Interviewer: What chemical problem does a binder face on this copper-binding protein from Alphaproteobacteria?

Designer: The site mixes exposed leucine and proline with arginines and polar loops. Our 91-residue minibinder has to cover the greasy parts while leaving the charged and polar groups with partners or water. All structures and binding outcomes here are computed estimates, and none has been measured.

Interviewer: The target sequence is: MTSLTRRLFLSLAASLVPASAVAHHGWGGYDTSKSFTVTGKILKSTFENPHCQIEMEIGGKHWHFVLAPPLRMQARGATRELISPGKTCTVFGYPHSSKPDEARIEYIVLDGKRIELR

The starting binder is: MEFKSIDDVIAYVKKFVEENPEEVKKNKKKAAKKIAKKLKDENEENLDSLIEIIAEYQSIDEDEEYVKDMIKEIKADPEKSFETFIMSLLQ

Each mutant changes the running best binder. Suppose I say E62D+F85M would impair recognition of the target. True?

Designer: True, in the prediction, and no reliable complex emerges. Binder E62, in a loop, starts with a salt bridge to target R104, while F85 in helix 6 grazes target N49 and L71. The shorter aspartate may struggle to reach, but the swaps aren't separated.

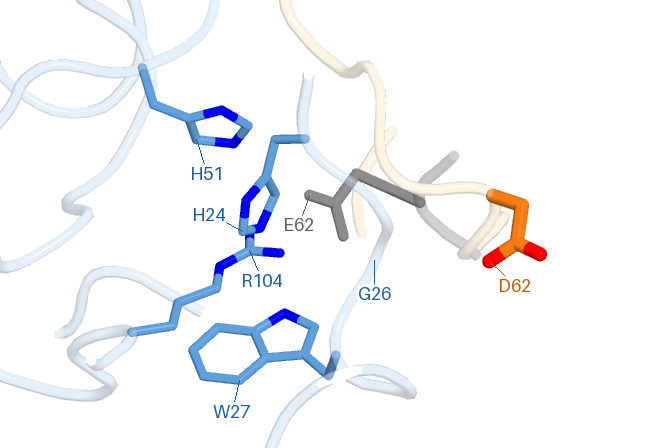
E62D, laid onto the earlier pose, with the old side chain gray, the new one orange, and target residues including H51 and R104 blue. The close-ups each come from a single predicted structure, whose polar contacts are dashed; the text counts only contacts that most of the models share.

Interviewer: Is the D69G mutant a weaker or stronger partner?

Designer: Weaker, it appears, with no dependable docking predicted. D69 in helix 5 only skirts target R72 and R76. Losing a negative charge near them could matter, as could glycine's tendency to loosen a helix.

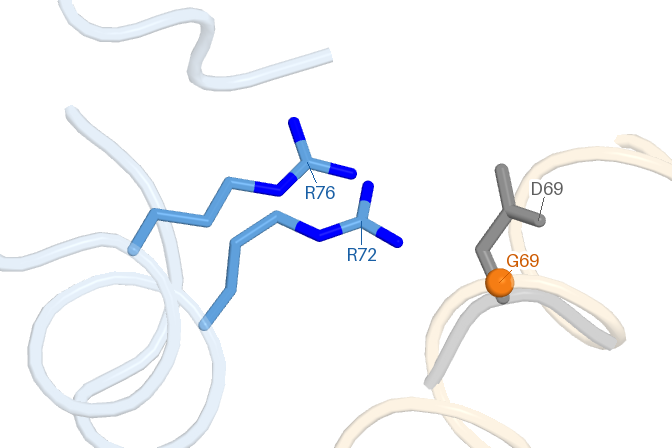
D69G with target R72 and R76.

Interviewer: What's the verdict on Q58I?

Designer: Neutral: predicted binding is about unchanged, so we keep the starting design. In helix 4, isoleucine preserves glutamine's contact with target P69 and L71 but gives up its hydrogen bond to N49. That bond seems dispensable.

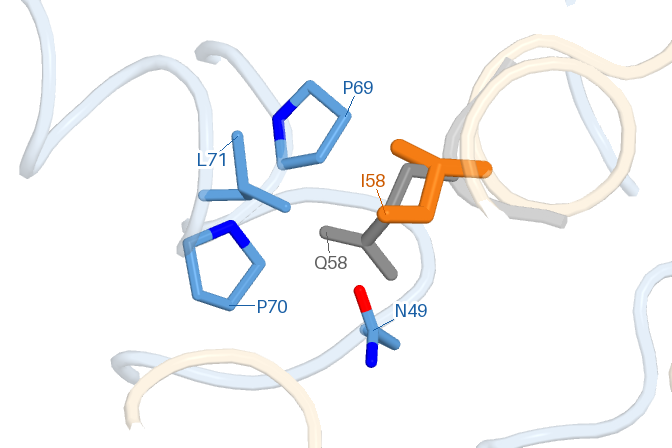
Q58I with target N49, P69, P70 and L71.

Interviewer: Good or bad for binding: V67K+E73D?

Designer: Very good, by prediction, and this becomes the running best. In helix 5, D73 retains the glutamate's salt bridges to target R72 and R76 and its contact with A75. Position 67 has no lasting contact either way. The binder resettles, with its S81 meeting target L71 as its M70 and T84 leave that residue. These contacts don't explain so large a gain, and neither swap can claim it alone.

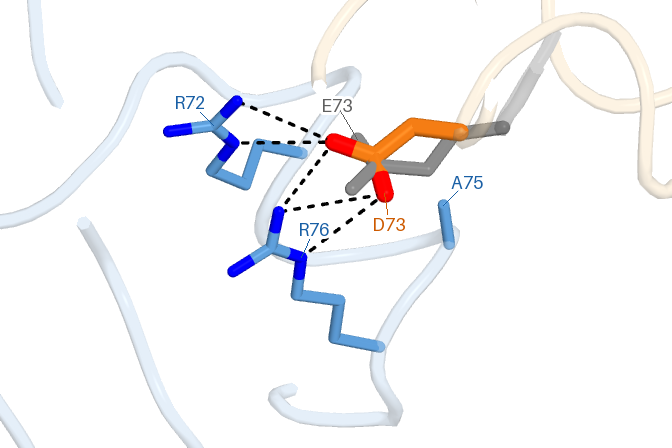
E73D with target R72, A75 and R76.

Interviewer: L89Q would impair recognition. True?

Designer: True, recognition is predicted to suffer. L89 in helix 6 has no consistent target contact in the running best, and glutamine merely brushes target N49. The binder moves and its S88 loses a hydrogen bond to N49, so the cost may be indirect.

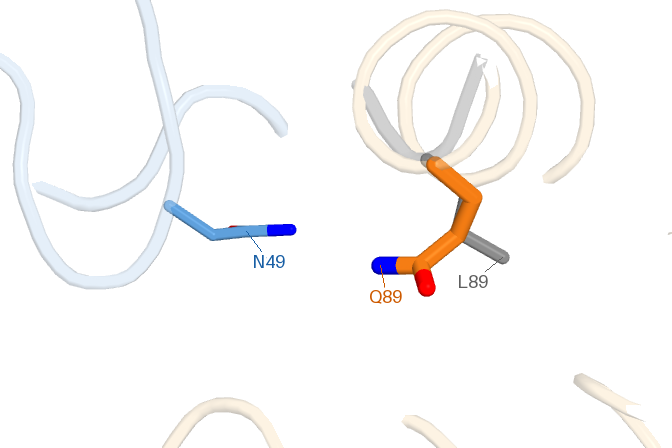
L89Q with target N49, the old binder laid onto the new pose.

Interviewer: Does I74R make a weaker or stronger partner?

Designer: Much weaker, it appears, with no credible complex modelled. I74 in helix 5 rests against target L71. Arginine puts a positive charge at that greasy contact, close to target R72, which probably suits neither neighbour.

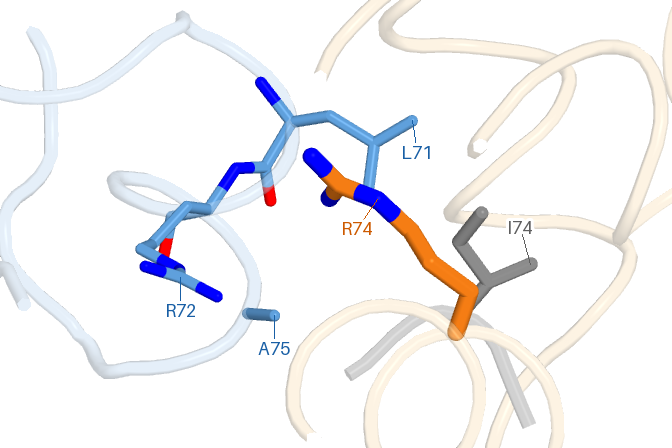
I74R, laid onto the earlier pose, with target L71, R72 and A75.

Interviewer: What's the verdict on D41K+Q58S+F85M+S88T?

Designer: Favourable: predicted binding improves, and all four swaps carry forward. S58 and T88 drop their predecessors' hydrogen bonds to target N49. The serine sits lightly by target P69 and L71, while the threonine leans on P70, perhaps helped by its extra methyl. M85 just reaches target L71, and position 41 in helix 3 stays off the interface.

As the binder repositions, its T84 regains target L71 and its S81 slips away. Binder E62 and Q91 gain hydrogen bonds to target H51 and R80, respectively. The credit belongs to the set.

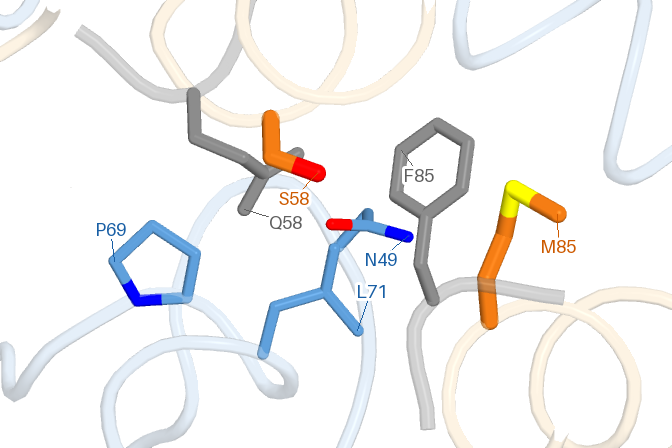
Q58S and F85M with target N49, P69 and L71.

Interviewer: Good or bad: E62N+D69A+M85L+L89F?

Designer: Very bad for predicted binding. N62 still hydrogen-bonds to target H51 and contacts R104, but a neutral hydrogen bond replaces the salt bridge. A69 removes a charge near target R72 and R76, L85 remains marginal, and F89 loses the contact leucine now makes with target L12. The binder also moves. I suspect the lost charges, though neither is isolated.

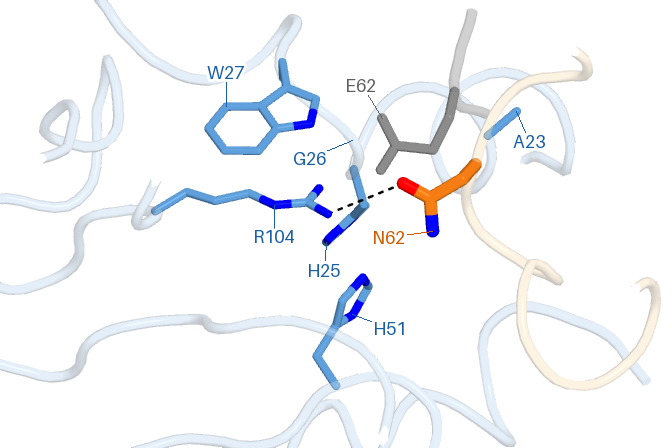
E62N with target residues including W27, H51 and R104.

Interviewer: D61Q+E62R would impair recognition. True?

Designer: True, severely so in the prediction, which finds no trustworthy arrangement. Binder D61 only skims the target around H25, whereas E62 engages H51 and R104. The loop loses both acids and offers an arginine to an arginine, so repulsion is plausible.

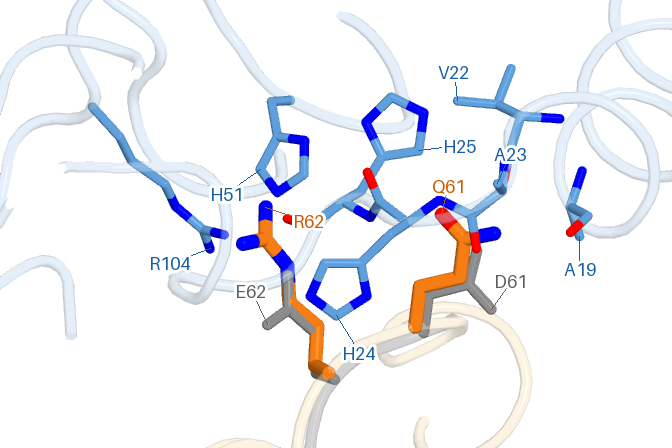
D61Q and E62R, laid onto the earlier pose, with target residues including H25, H51 and R104.

Interviewer: Is I10T+V24I+Y66H+S81Y weaker or stronger?

Designer: Far weaker, it appears, and the modelled docking becomes uncertain. Y66 in helix 5 lies against target R72 and hydrogen-bonds to it through the backbone; histidine offers a smaller ring. Y81 adds bulk in helix 6 beside target L71. I10 and V24 have no stable target contacts, though changing them could affect the fold. No single culprit can be identified.

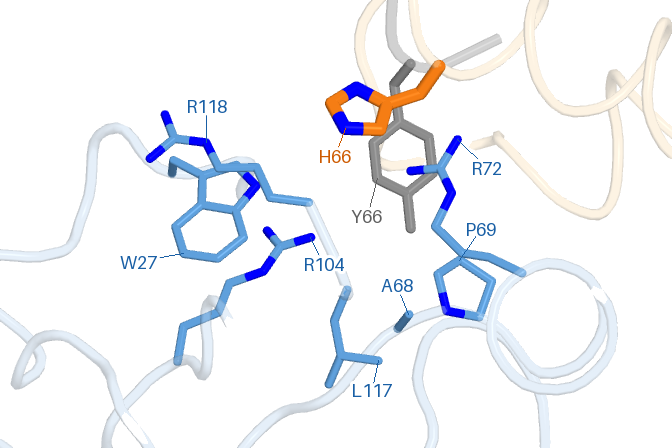
Y66H with target residues including W27, R72 and R118.

Interviewer: And the verdict on E45D?

Designer: Neutral. Computed binding is essentially level, and the running best stays. Neither acid at this loop position holds on to the target, and the charge is conserved.

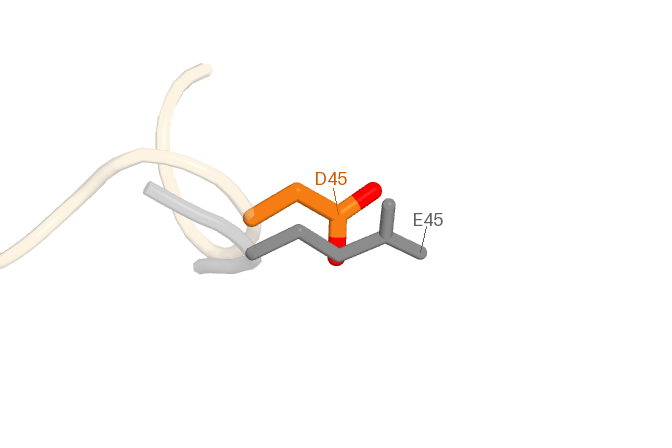
E45D, with no target residue close enough to be drawn.

Interviewer: Good or bad: S58M+I60V+E62H+Y66F?

Designer: Very bad, the prediction says, with no convincing bound structure. Histidine removes the charge that pairs with target R104, phenylalanine removes the hydroxyl from the ring beside target R72, and methionine adds length near target P69 and L71. I60 is a loop residue without regular target contact. Losing the acid could contribute, but the effects are entangled.

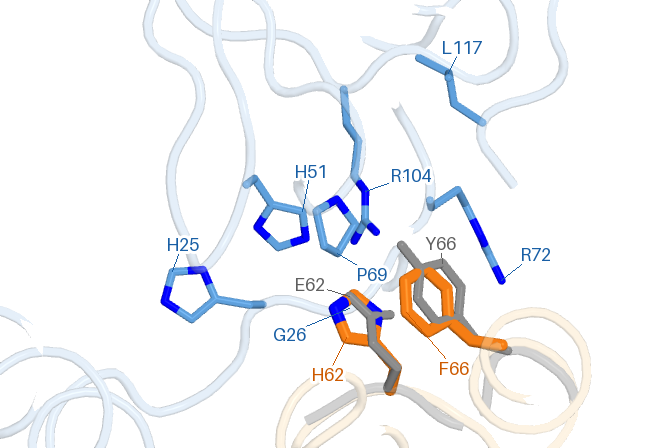
E62H and Y66F, laid onto the earlier pose, with target residues including H51, R72 and R104.

Interviewer: E62P+S81F would impair recognition. True?

Designer: True, a large loss is predicted, and the binder can't be placed reliably. Proline cannot reproduce glutamate's bonds to target H51 and R104, and it constrains the loop. Phenylalanine may crowd target L71, which the serine only grazes. Either could be responsible.

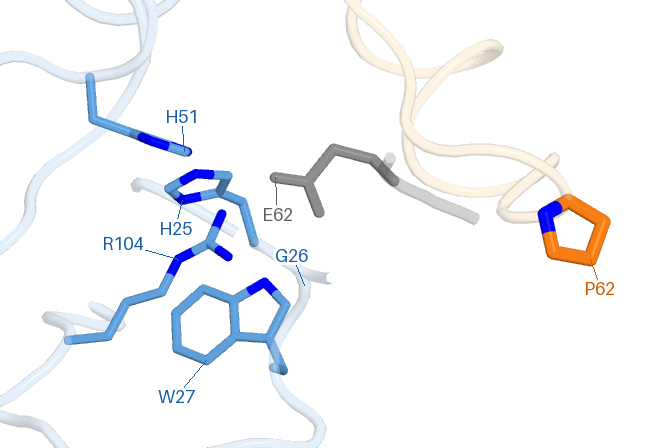
E62P, laid onto the earlier pose, with target residues including H51 and R104.

Interviewer: Is D7W+Y66D+D73L+T84D a weaker or stronger partner?

Designer: Weaker, it appears, despite new contacts. W7 in helix 1 reaches target L12 and L16. D66 keeps the backbone bond to target R72 and adds a hydrogen bond to W27, but loses the ring's packing. L73 touches target R72 and A75 without the salt bridges to R72 and R76. D84 keeps target Q74 but leaves P70 and L71.

Elsewhere, binder E62 gains a salt bridge to target R72 and loses H51, while binder K80 and Q91 let go of target Q74 and R80. The gains apparently don't cover the lost charge pairing and nonpolar contact.

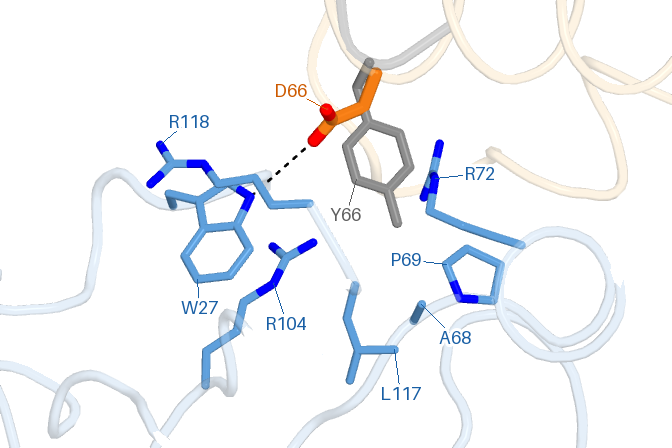
Y66D with target residues including W27, R72 and R118.

Interviewer: What's the verdict on D7E+E62Q?

Designer: Strongly unfavourable, with much weaker predicted binding. Position 7 has no persistent target contact with either acid. Q62 is about glutamate's size but uncharged, and as the binder shifts, the bonds to target H51 and R104 fade to glancing contacts. That points toward the charge at 62, although a second swap is present.

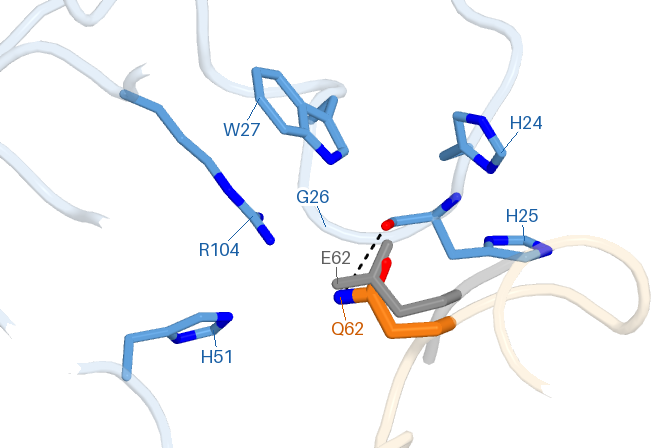
E62Q with target residues including H25, G26, H51 and R104.

Interviewer: Good or bad: S58W+S81I?

Designer: Very bad, as modelled. Both larger side chains make fuller contact: W58 with target N49, P70 and L71, and I81 with L71, Q74 and A75. Binder Y66 and M85 gain contacts too. But binder I74 loses target L71, T88 loses P70, and Q91 loses R80. The added bulk seems to displace contacts that matter more.

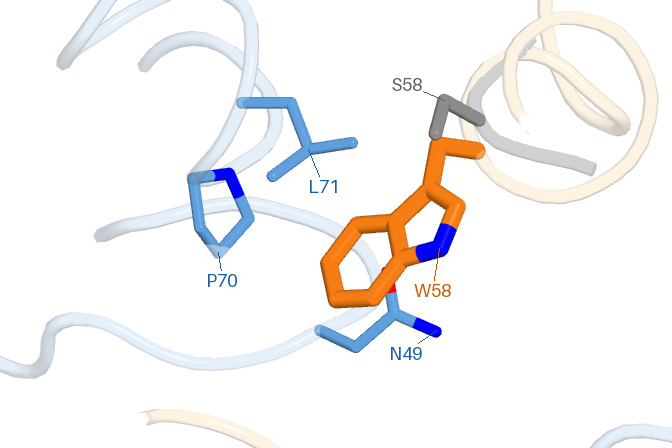
S58W with target N49, P70 and L71.

Interviewer: Y57K+I74H would impair recognition. True?

Designer: True, predicted recognition falls sharply, leaving no well-defined complex. Y57 in helix 4 lightly meets target N49, and lysine replaces its ring with a flexible, charged chain. Histidine puts a polar ring where isoleucine meets target L71. That fits the I74R result, but Y57K may share the blame.

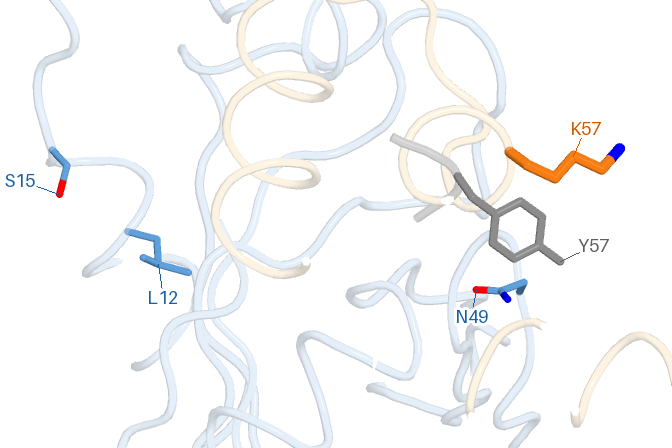
Y57K with target L12, S15 and N49.

Interviewer: Is the I54L mutant weaker or stronger?

Designer: Stronger, it appears, and it becomes the running best. In helix 4, isoleucine hardly reaches target L71, whereas leucine settles against it. Binder M85 also closes onto L71, though binder E62 loses its hydrogen bond to target H51. Moving the branch point farther along the side chain seems to improve the fit without adding bulk.

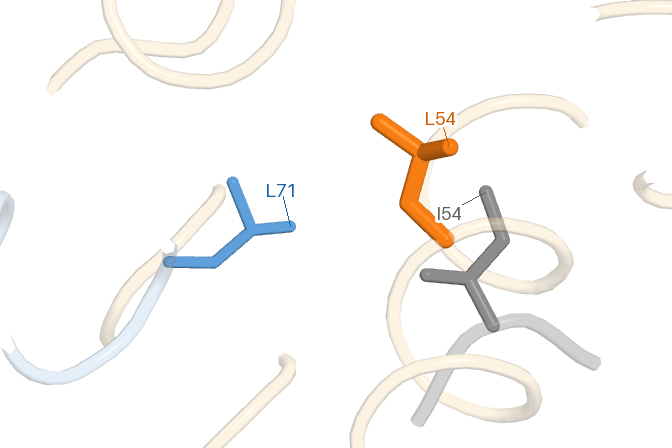
I54L with target L71.

Interviewer: Which design comes out best overall?

Designer: That one, carrying D41K+I54L+Q58S+V67K+E73D+F85M+S88T. It is predicted to bind far better than the start, with a confidently modelled interface.

Its sequence is: MEFKSIDDVIAYVKKFVEENPEEVKKNKKKAAKKIAKKLKKENEENLDSLIEILAEYSSIDEDEEYKKDMIKDIKADPEKSFETMIMTLLQ

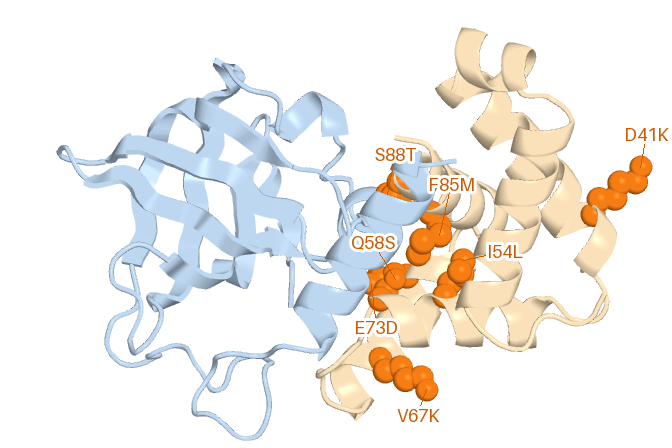
The final complex, with the target pale blue, the binder pale orange, and side chains that differ from the start as orange spheres.

Interviewer: So what does this target want from a binder?

Designer: The predictions favor a fitted nonpolar surface around target P69, P70 and L71. Binder L54, I74, T84 and M85 surround L71, T84 and T88 cover P70, and M70 meets P69. The clearest single-swap evidence supports leucine at 54 and keeping isoleucine at 74.

Around that patch, they favor acids facing arginines: binder E62 with target R104, and D73 with R72 and R76. Every mutant replacing E62 fares worse, even with aspartate, though each carries other swaps. Binder Y66 supplies a ring against target R72. At the edges, binder I10, Y57 and K80 meet target L8, N49 and Q74, respectively, and Q91 hydrogen-bonds to R7, F47 and R80.

The predictions argue against positive charge at binder position 74, glycine at 69 and glutamine at 89. More tentatively, they discourage removing the acids, enlarging S81, or putting tryptophan at 58. Added contact appears to help only when the existing fit around target P70 and L71 survives.